# Fitting a minibinder to EutQ

This site on EutQ, an ethanolamine utilization protein from Gammaproteobacteria, poses a problem of mixed chemistry. Hydrophobic side chains lie among charged ones, across both strands and loops. A binder has to cover the oily parts while giving any polar group it buries a substitute for water.

The target sequence: MIQPLAINVDQVRYTQRPLSGQARVKMGWSVPLEDEGPLLAGFARWDGDDSPYKILDYDEVLIVLEGHFGFQLESGERFEGGPHTTLRIPRDTAVKYFGTEAKVFFVITPPGE

The starting binder, 71 residues long: GEEEEVTLLEVRWKGRTYLLEGAGSRRYKSASDLSPIIRKKIPLVLSAMLGENVKESDIESIAVVRRRVER

Backbone model:
């Protein structure tokens, strides 16, 4: 049974995000896969724009907490903003993330990598 | 360890092999699970990665694979 929780950003354990290319990316899960819930959520610290494209097989919503963050489509179109910007990426979208001293909170569904 | 196992799309194009990050192994166990939308995205992503005009008709194969990667 999924349990209620409250997790502050300071409680999150950050690790290096794999496959980030030259971008400096650390992320940590506040609502992790091990909870076996319908959603995953966490935080990322992002600095750099040399991250490879990823094709999402989940829907993703993010809010920018600090810095500047966004994503670029394969067409070259960019979606980005500073603090308190909401970003939405539907499943089956190919994106390349980028950020400058960025901190974001993200949620994905269904659970994925 | 400093290694992690991830799910990737292994794409052969003009005799070369490219690895694309396909998120989430829960939906895709094999290439037959890929939606038409994903299949159309693959050549576009390769084009962006390579600076080439990659055509869907030139894709030789697509496989879903798991690989160990370093962080």
């Amino acid at each position: 049974m999924i349990q209620p929780l409250a997790i502050n950003v300071d409680q999150v354990r950050y690790t290096q995000r794999p496959l980030s290319g030259q971008a400096r990316v650390k992320m940590g899960w506040s609502v992790p896969l091990e909870d076996e819930g319908p959603l995953l959520a966490g935080f990322a610290r992002w600095d750099g724009d040399d991250s490879p494209y990823k094709i999402l097989d989940y829907d993703e919503v993010l809010i920018v907490l600090e810095g500047h963050f966004g994503f670029q489509l394969e067409s070259g179109e960019r979606f980005e903003g500073g603090p308190h910007t909401t970003l939405r990426i539907p499943r089956d979208t190919a994106v390349k993330y980028f950020g400058t001293e960025a901190k974001v909170f993200f949620v994905i569904t269904p659970p994925g990598e | 360890g400093e290694e992690e196992e991830v799910t990737l799309l292994e794409v052969r194009w003009k005799g070369r092999t490219y690895l694309l990050e396909g998120a989430g192994s829960r939906r895709y166990k094999s290439a037959s699970d890929l939606s038409p939308i994903i299949r159309k995205k693959i050549p576009l992503v390769l084009s962006a990665m390579l600076g080439e005009n990659v055509k869907e008709s030139d894709i030789e194969s697509i496989a879903v694979v798991r690989r160990r990667v370093e962080r």

Every structure and outcome here is computed, and none is measured. Each variant is built on, and compared with, the best design so far, called the incumbent.

## S25Y

The predicted affinity conferred by S25Y trails that of the incumbent. Ser25, in a binder loop, only grazes the target's Asp57 and Glu113. With tyrosine there, the complex cannot be modelled reliably, so no new contacts explain the loss. Serine stays.

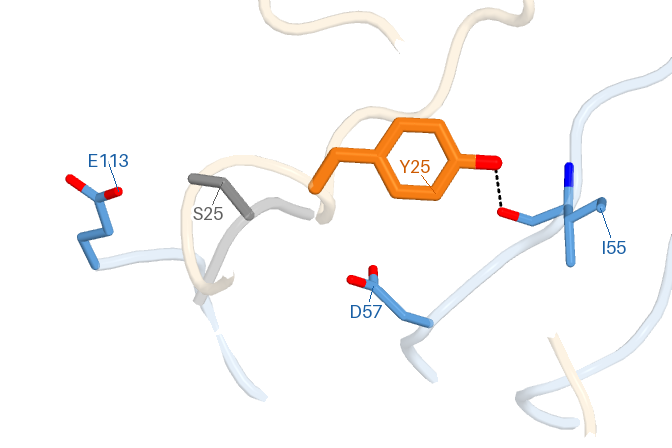
S25Y near target Ile55, Asp57 and Glu113, with the old side chain gray, the new one orange and target residues blue. These views use one predicted model apiece and draw its polar contacts as dashes; the text counts only contacts that most of the models share.

## K40E

After K40E, the binder is expected to bind about as before. Neither lysine nor glutamate at this helix position keeps a contact with EutQ, which probably explains why reversing the charge matters so little. The replacement is not kept.

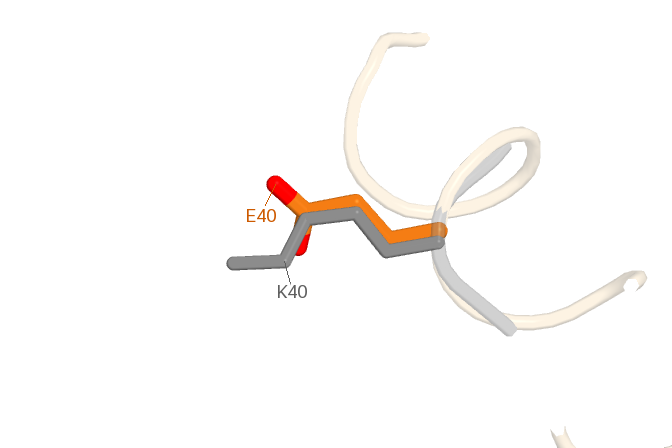
K40E, with no target residue close enough to draw.

## E21I

For E21I, the computed effect on complex formation is negligible. Glu21, on the binder's second strand, forms a salt bridge with target Lys54. Isoleucine gives that up but still rests against the target's Leu19 and Lys54, adds Pro52 and preserves the backbone hydrogen bond to Ile55. Extra packing may offset the lost charge pair. Glu21 stays.

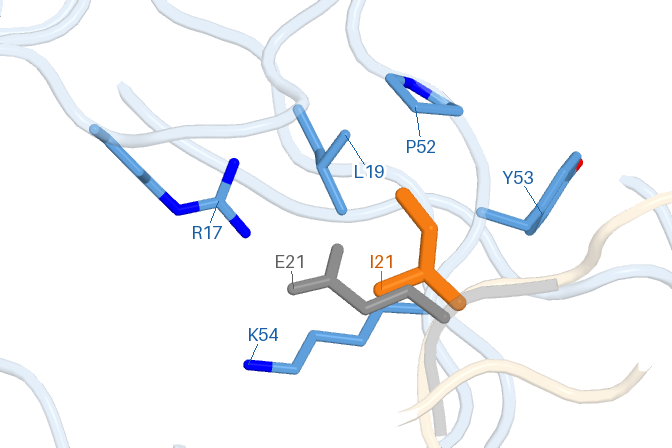
E21I beside target Leu19, Pro52 and Lys54.

## K41R

The predicted affinity with K41R roughly equals the incumbent's. In the binder's helix, arginine maintains lysine's salt bridge to target Glu74. It also leans on the target's Asp92 and Thr93 and hydrogen-bonds to the Asp92 backbone. These additions bring no evident benefit, and lysine remains.

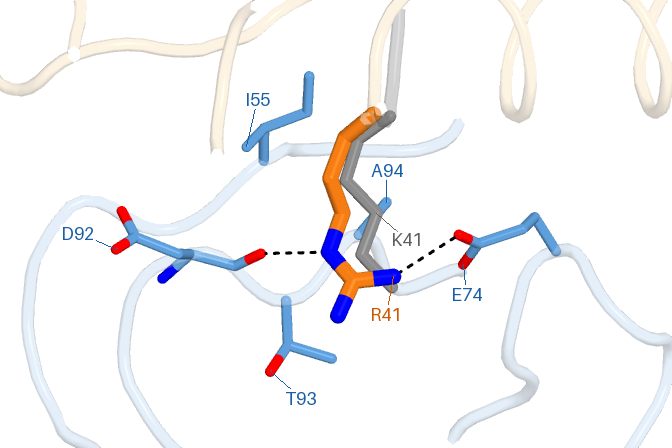
K41R among target Glu74, Asp92 and Thr93.

## S25Y and K40E

After S25Y and K40E together, the binder is predicted to bind more loosely. The original loop serine touches EutQ lightly and the helix lysine has no lasting partner, while the variant has no dependable placement. The single replacements point to tyrosine as the likely cause. Neither is adopted.

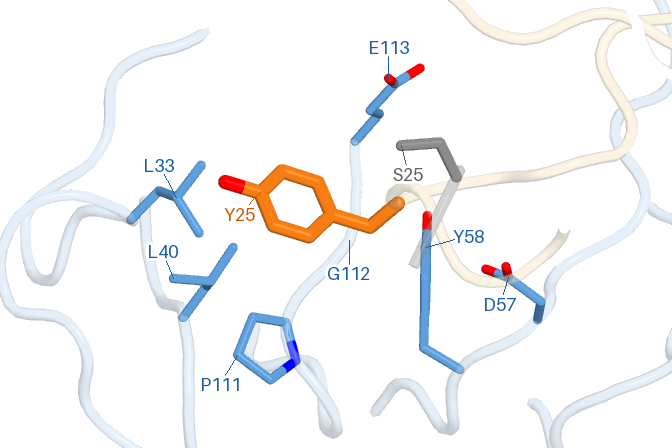
S25Y, with the variant laid onto the earlier design's pose, near target Leu33, Leu40, Asp57 and Pro111.

## K41L and R71Q

K41L with R71Q makes no appreciable difference to modelled binding. Leucine in the helix trades the salt bridge with target Glu74 for packing against Ile55, Asp92 and Thr93. At the binder's C terminus, Arg71 lies against target Thr15 and Pro18, whereas glutamine only brushes Thr15 and Gln16. Neither positive charge looks essential, although opposing effects could cancel. The incumbent stands.

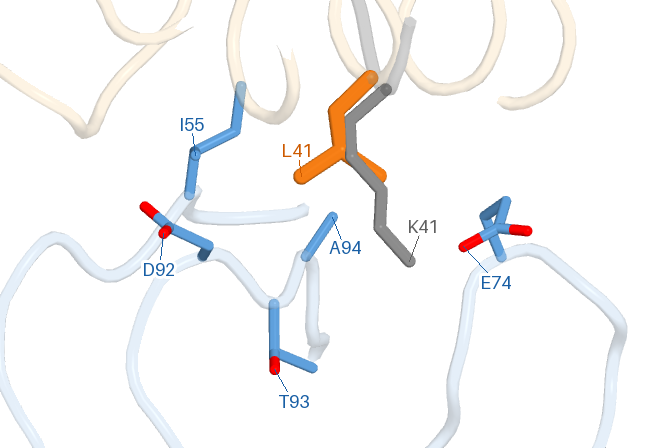
K41L beside target Ile55, Glu74, Asp92 and Thr93.

## V6R

The predicted affinity conferred by V6R far exceeds that of the incumbent. Val6, on the binder's first strand, scarcely reaches target Leu19 and Glu113. The longer arginine lies against the target's Pro18 and Glu113 and forms a salt bridge with the latter, which plausibly outweighs the nearby positive charge of Lys54.

The binder's loop engages too: Gly24 gains a backbone hydrogen bond with target Glu113, and Ser25 gains one to target Asp57. Binder Ala23 loses its backbone bond to target Ile55, while binder Lys41 settles against that residue. This variant becomes the incumbent.

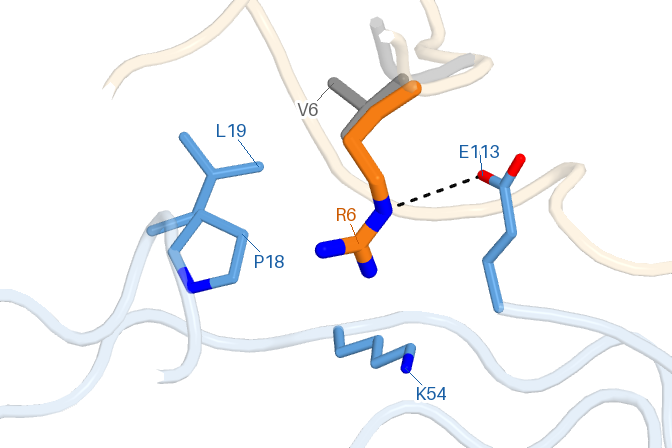
V6R with target Pro18, Leu19, Lys54 and Glu113.

## S25Y alongside Arg6

After S25Y, the new incumbent is expected to bind far more loosely. Ser25 now hydrogen-bonds to target Asp57 through both backbone and side chain, an arrangement a bulky ring may disrupt. The modelled complex is too uncertain to confirm this, and serine is retained.

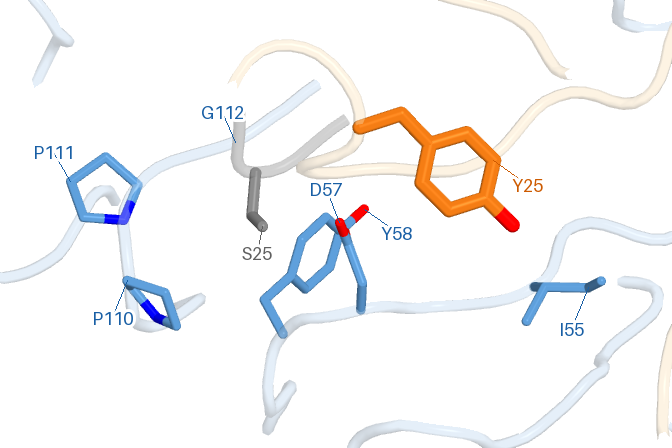
S25Y, with the variant laid onto the earlier design's pose, near target Asp57, Tyr58 and Pro111.

## E21R

For E21R, the computed consequence is a large loss of binding. In this incumbent, Glu21 pairs with target Arg17. Arginine keeps the strand's backbone bond to target Ile55 but puts a positive charge beside Arg17 and Lys54, and binder Arg6 loses its salt bridge. Since uncharged isoleucine is tolerated in the starting design, repulsion seems a better explanation than the missing acid alone. Glutamate stays.

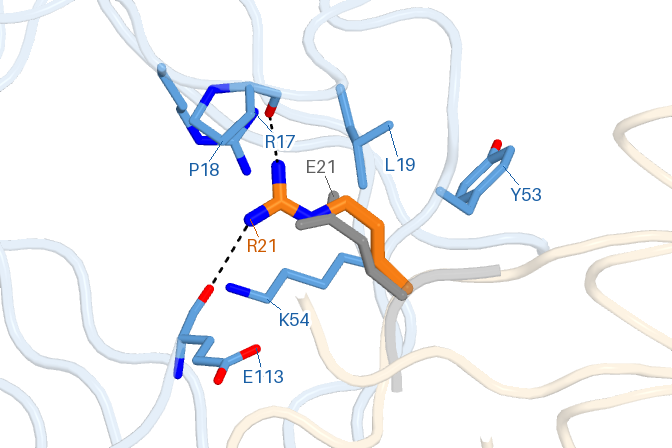
E21R near target Arg17, Pro18, Lys54 and Glu113.

## A23S and R26K

Predicted affinity with A23S and R26K falls far below the incumbent's. Binder Ala23, on the second strand, and Arg26, in the loop, both skim target Asp57. Their replacements make similarly faint contacts, serine with target Ile55 and Asp57 and lysine with Leu33. Binder Lys41 also leaves target Ile55. These small shifts do not explain so large a loss, and neither replacement can be singled out. Both are dropped.

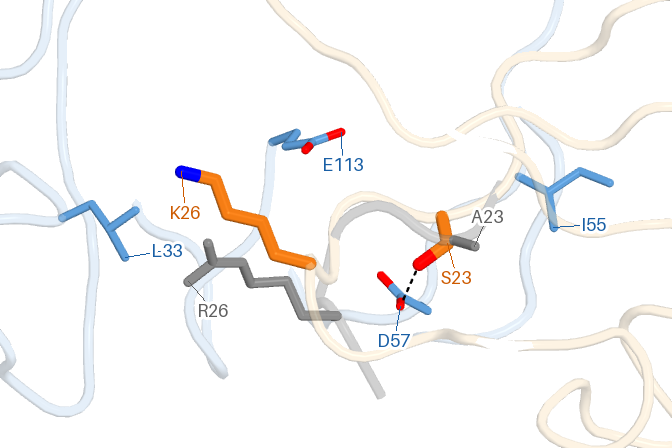
A23S and R26K with target Leu33, Ile55, Asp57 and Glu113.

## G24Y

After G24Y, the binder is predicted to hold on much more weakly. The backbone of loop residue Gly24 hydrogen-bonds to target Asp57 and Glu113. Tyrosine loses both bonds and makes only glancing contacts. Glycine probably permits a bend or close approach that a side chain hinders, and it stays.

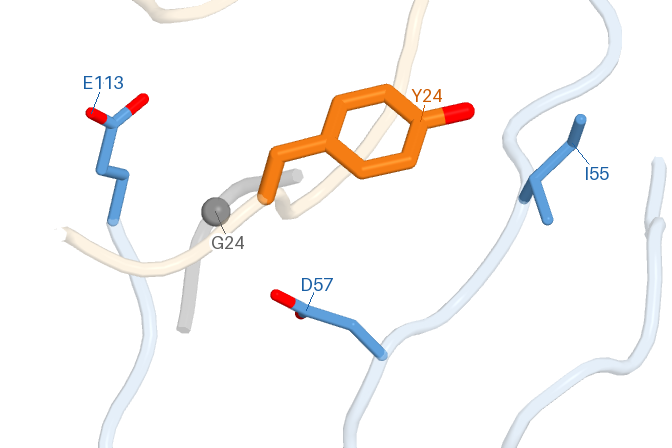
G24Y near target Ile55, Asp57 and Glu113.

## S35N

S35N leaves modelled binding essentially unchanged. Ser35, in a binder loop, hardly reaches target Asp92, whereas asparagine hydrogen-bonds to it. Such a bond may do little more than replace one with water. The variant is not carried forward.

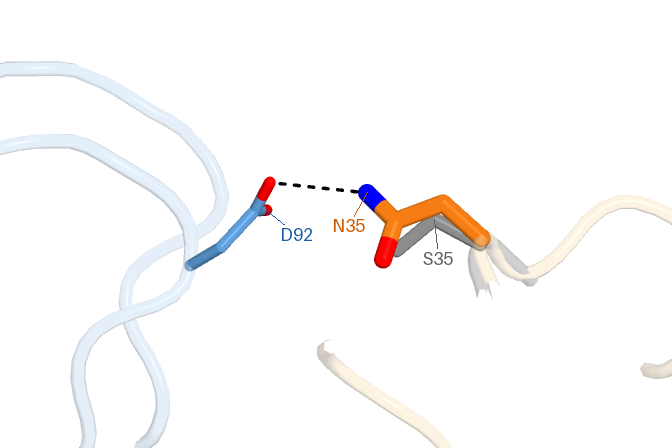
S35N beside target Asp92.

## G24S

The computed affinity conferred by G24S trails that of the incumbent. Serine keeps the backbone bond to target Asp57 and sits against Glu113, but a side-chain hydrogen bond replaces glycine's backbone pairing with that residue. The loss is milder than with tyrosine, consistent with a loop position that has little room. Glycine remains.

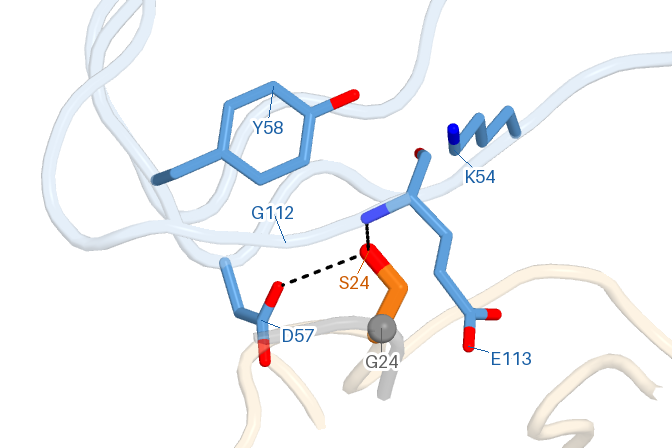
G24S among target Asp57, Gly112 and Glu113.

## L8Q

After L8Q, the binder is expected to bind more loosely. Glutamine on the first strand makes fuller contact with target Leu19 than leucine does, and binder Ala23 regains its backbone bond to target Ile55. However, binder Gly24 loses its bonds to target Asp57 and Glu113, so the cost may arise away from the replacement itself. Leucine stays.

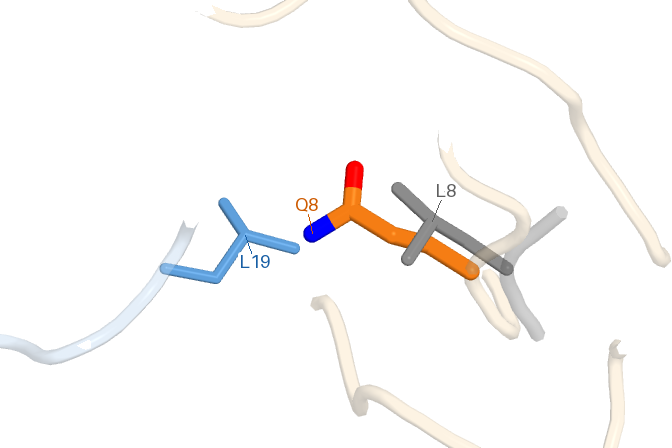
L8Q beside target Leu19.

## R6N and I37Q

R6N with I37Q brings a large predicted loss of binding. In the incumbent, Arg6 contacts target Pro18 and pairs with Glu113, while the binder's helix sets Ile37 against target Asp92. The variant finds no trustworthy binding arrangement. Losing arginine's reach and charge is a plausible cause, but the two effects cannot be separated. Both replacements are discarded.

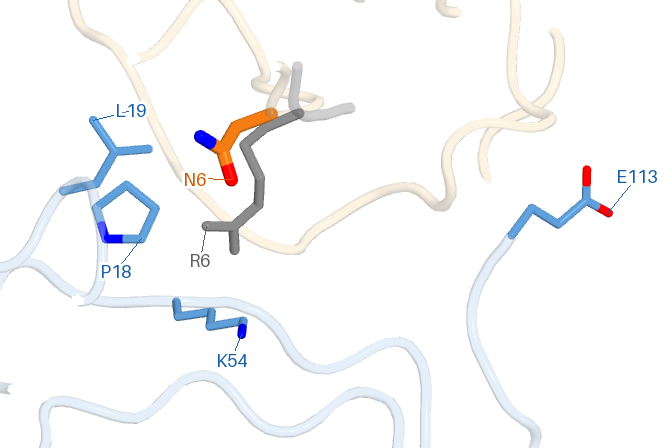
R6N near target Pro18, Leu19, Lys54 and Glu113.

## E4L

The predicted affinity with E4L lags far behind the incumbent's. Glu4, on the first strand, rests on target Pro18. Leucine makes no lasting contact despite being more hydrophobic, and binder Lys41 slips off target Ile55. The contacts account only partly for a drop this large. Glutamate is kept.

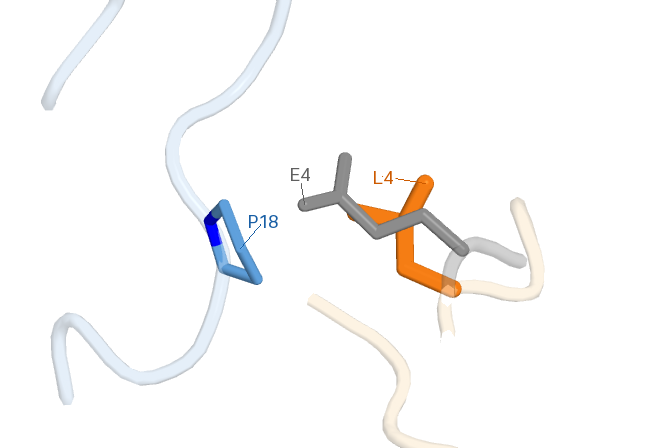
E4L beside target Pro18.

## G22L and S25Y

After G22L and S25Y together, the binder is predicted to bind tighter. Gly22, on the second strand, only skims target Ile55 and Asp57, while leucine packs against both. Tyr25 gives up serine's bonds to target Asp57 and reaches a hydrophobic patch of Leu33, Leu40 and Pro111, forming a backbone hydrogen bond with the proline. Binder Ala23 again pairs with target Ile55. Meanwhile, binder Arg6 shifts its packing from target Glu113 to Leu19, and binder Glu4 leaves target Pro18.

S25Y alone is strongly unfavorable on this same incumbent, so Leu22 may seat the strand in a way that lets the ring reach its patch. G22L is never tried alone, leaving each replacement's share of the gain unknown. Both are kept.

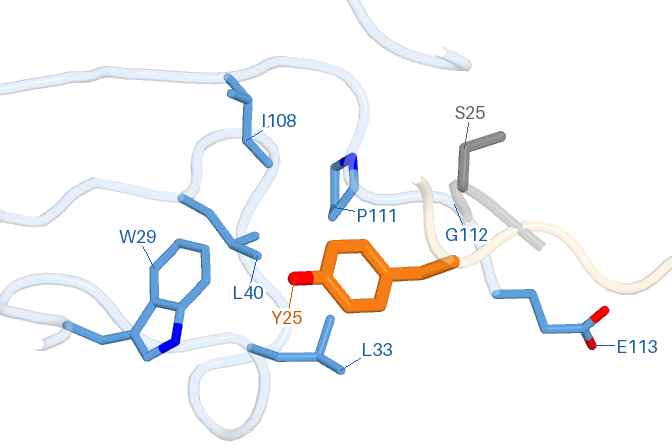
S25Y among target Trp29, Leu33, Leu40, Ile108 and Pro111.

## What EutQ asks of a binder

The best design carries V6R, G22L and S25Y. Its interface is modelled with confidence, and its predicted binding is far better than the starting design's.

Its sequence: GEEEERTLLEVRWKGRTYLLELAGYRRYKSASDLSPIIRKKIPLVLSAMLGENVKESDIESIAVVRRRVER

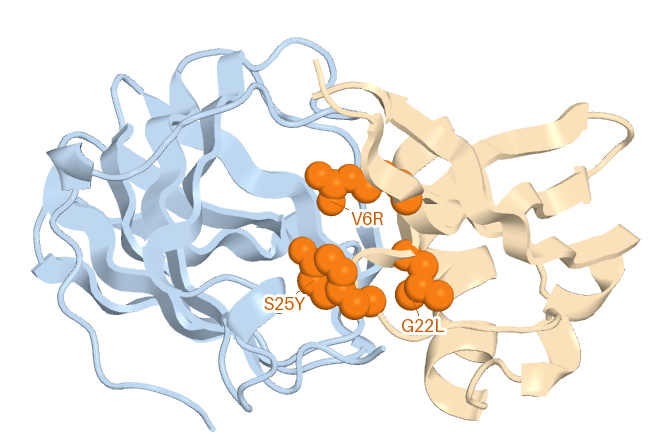
The whole final complex, with the target pale blue, the binder pale orange and side chains that differ from the start as orange spheres.

The predictions favor a binder strand whose backbone, at positions 21 and 23, pairs with target Ile55 and Asp57. They favor a long arginine at binder position 6, beside target Pro18 and Leu19. They also favor leucine at binder position 22 together with tyrosine at 25, covering target Ile55 and the patch around Leu33, Leu40 and Pro111. The binder's helix adds hydrophobic cover, with Ile38, Val45 and Ala48 lying over target Tyr53 and Ile55, although those binder positions are never varied.

On the binder, the predictions argue against a positive charge at 21, a side chain at 24, tyrosine at 25 without Leu22, leucine at 4 and glutamine at 8. Extra hydrogen bonds to target Asp92 offer no computed advantage. The favored combination is backbone pairing flanked by hydrophobic packing, with neighboring side chains chosen together.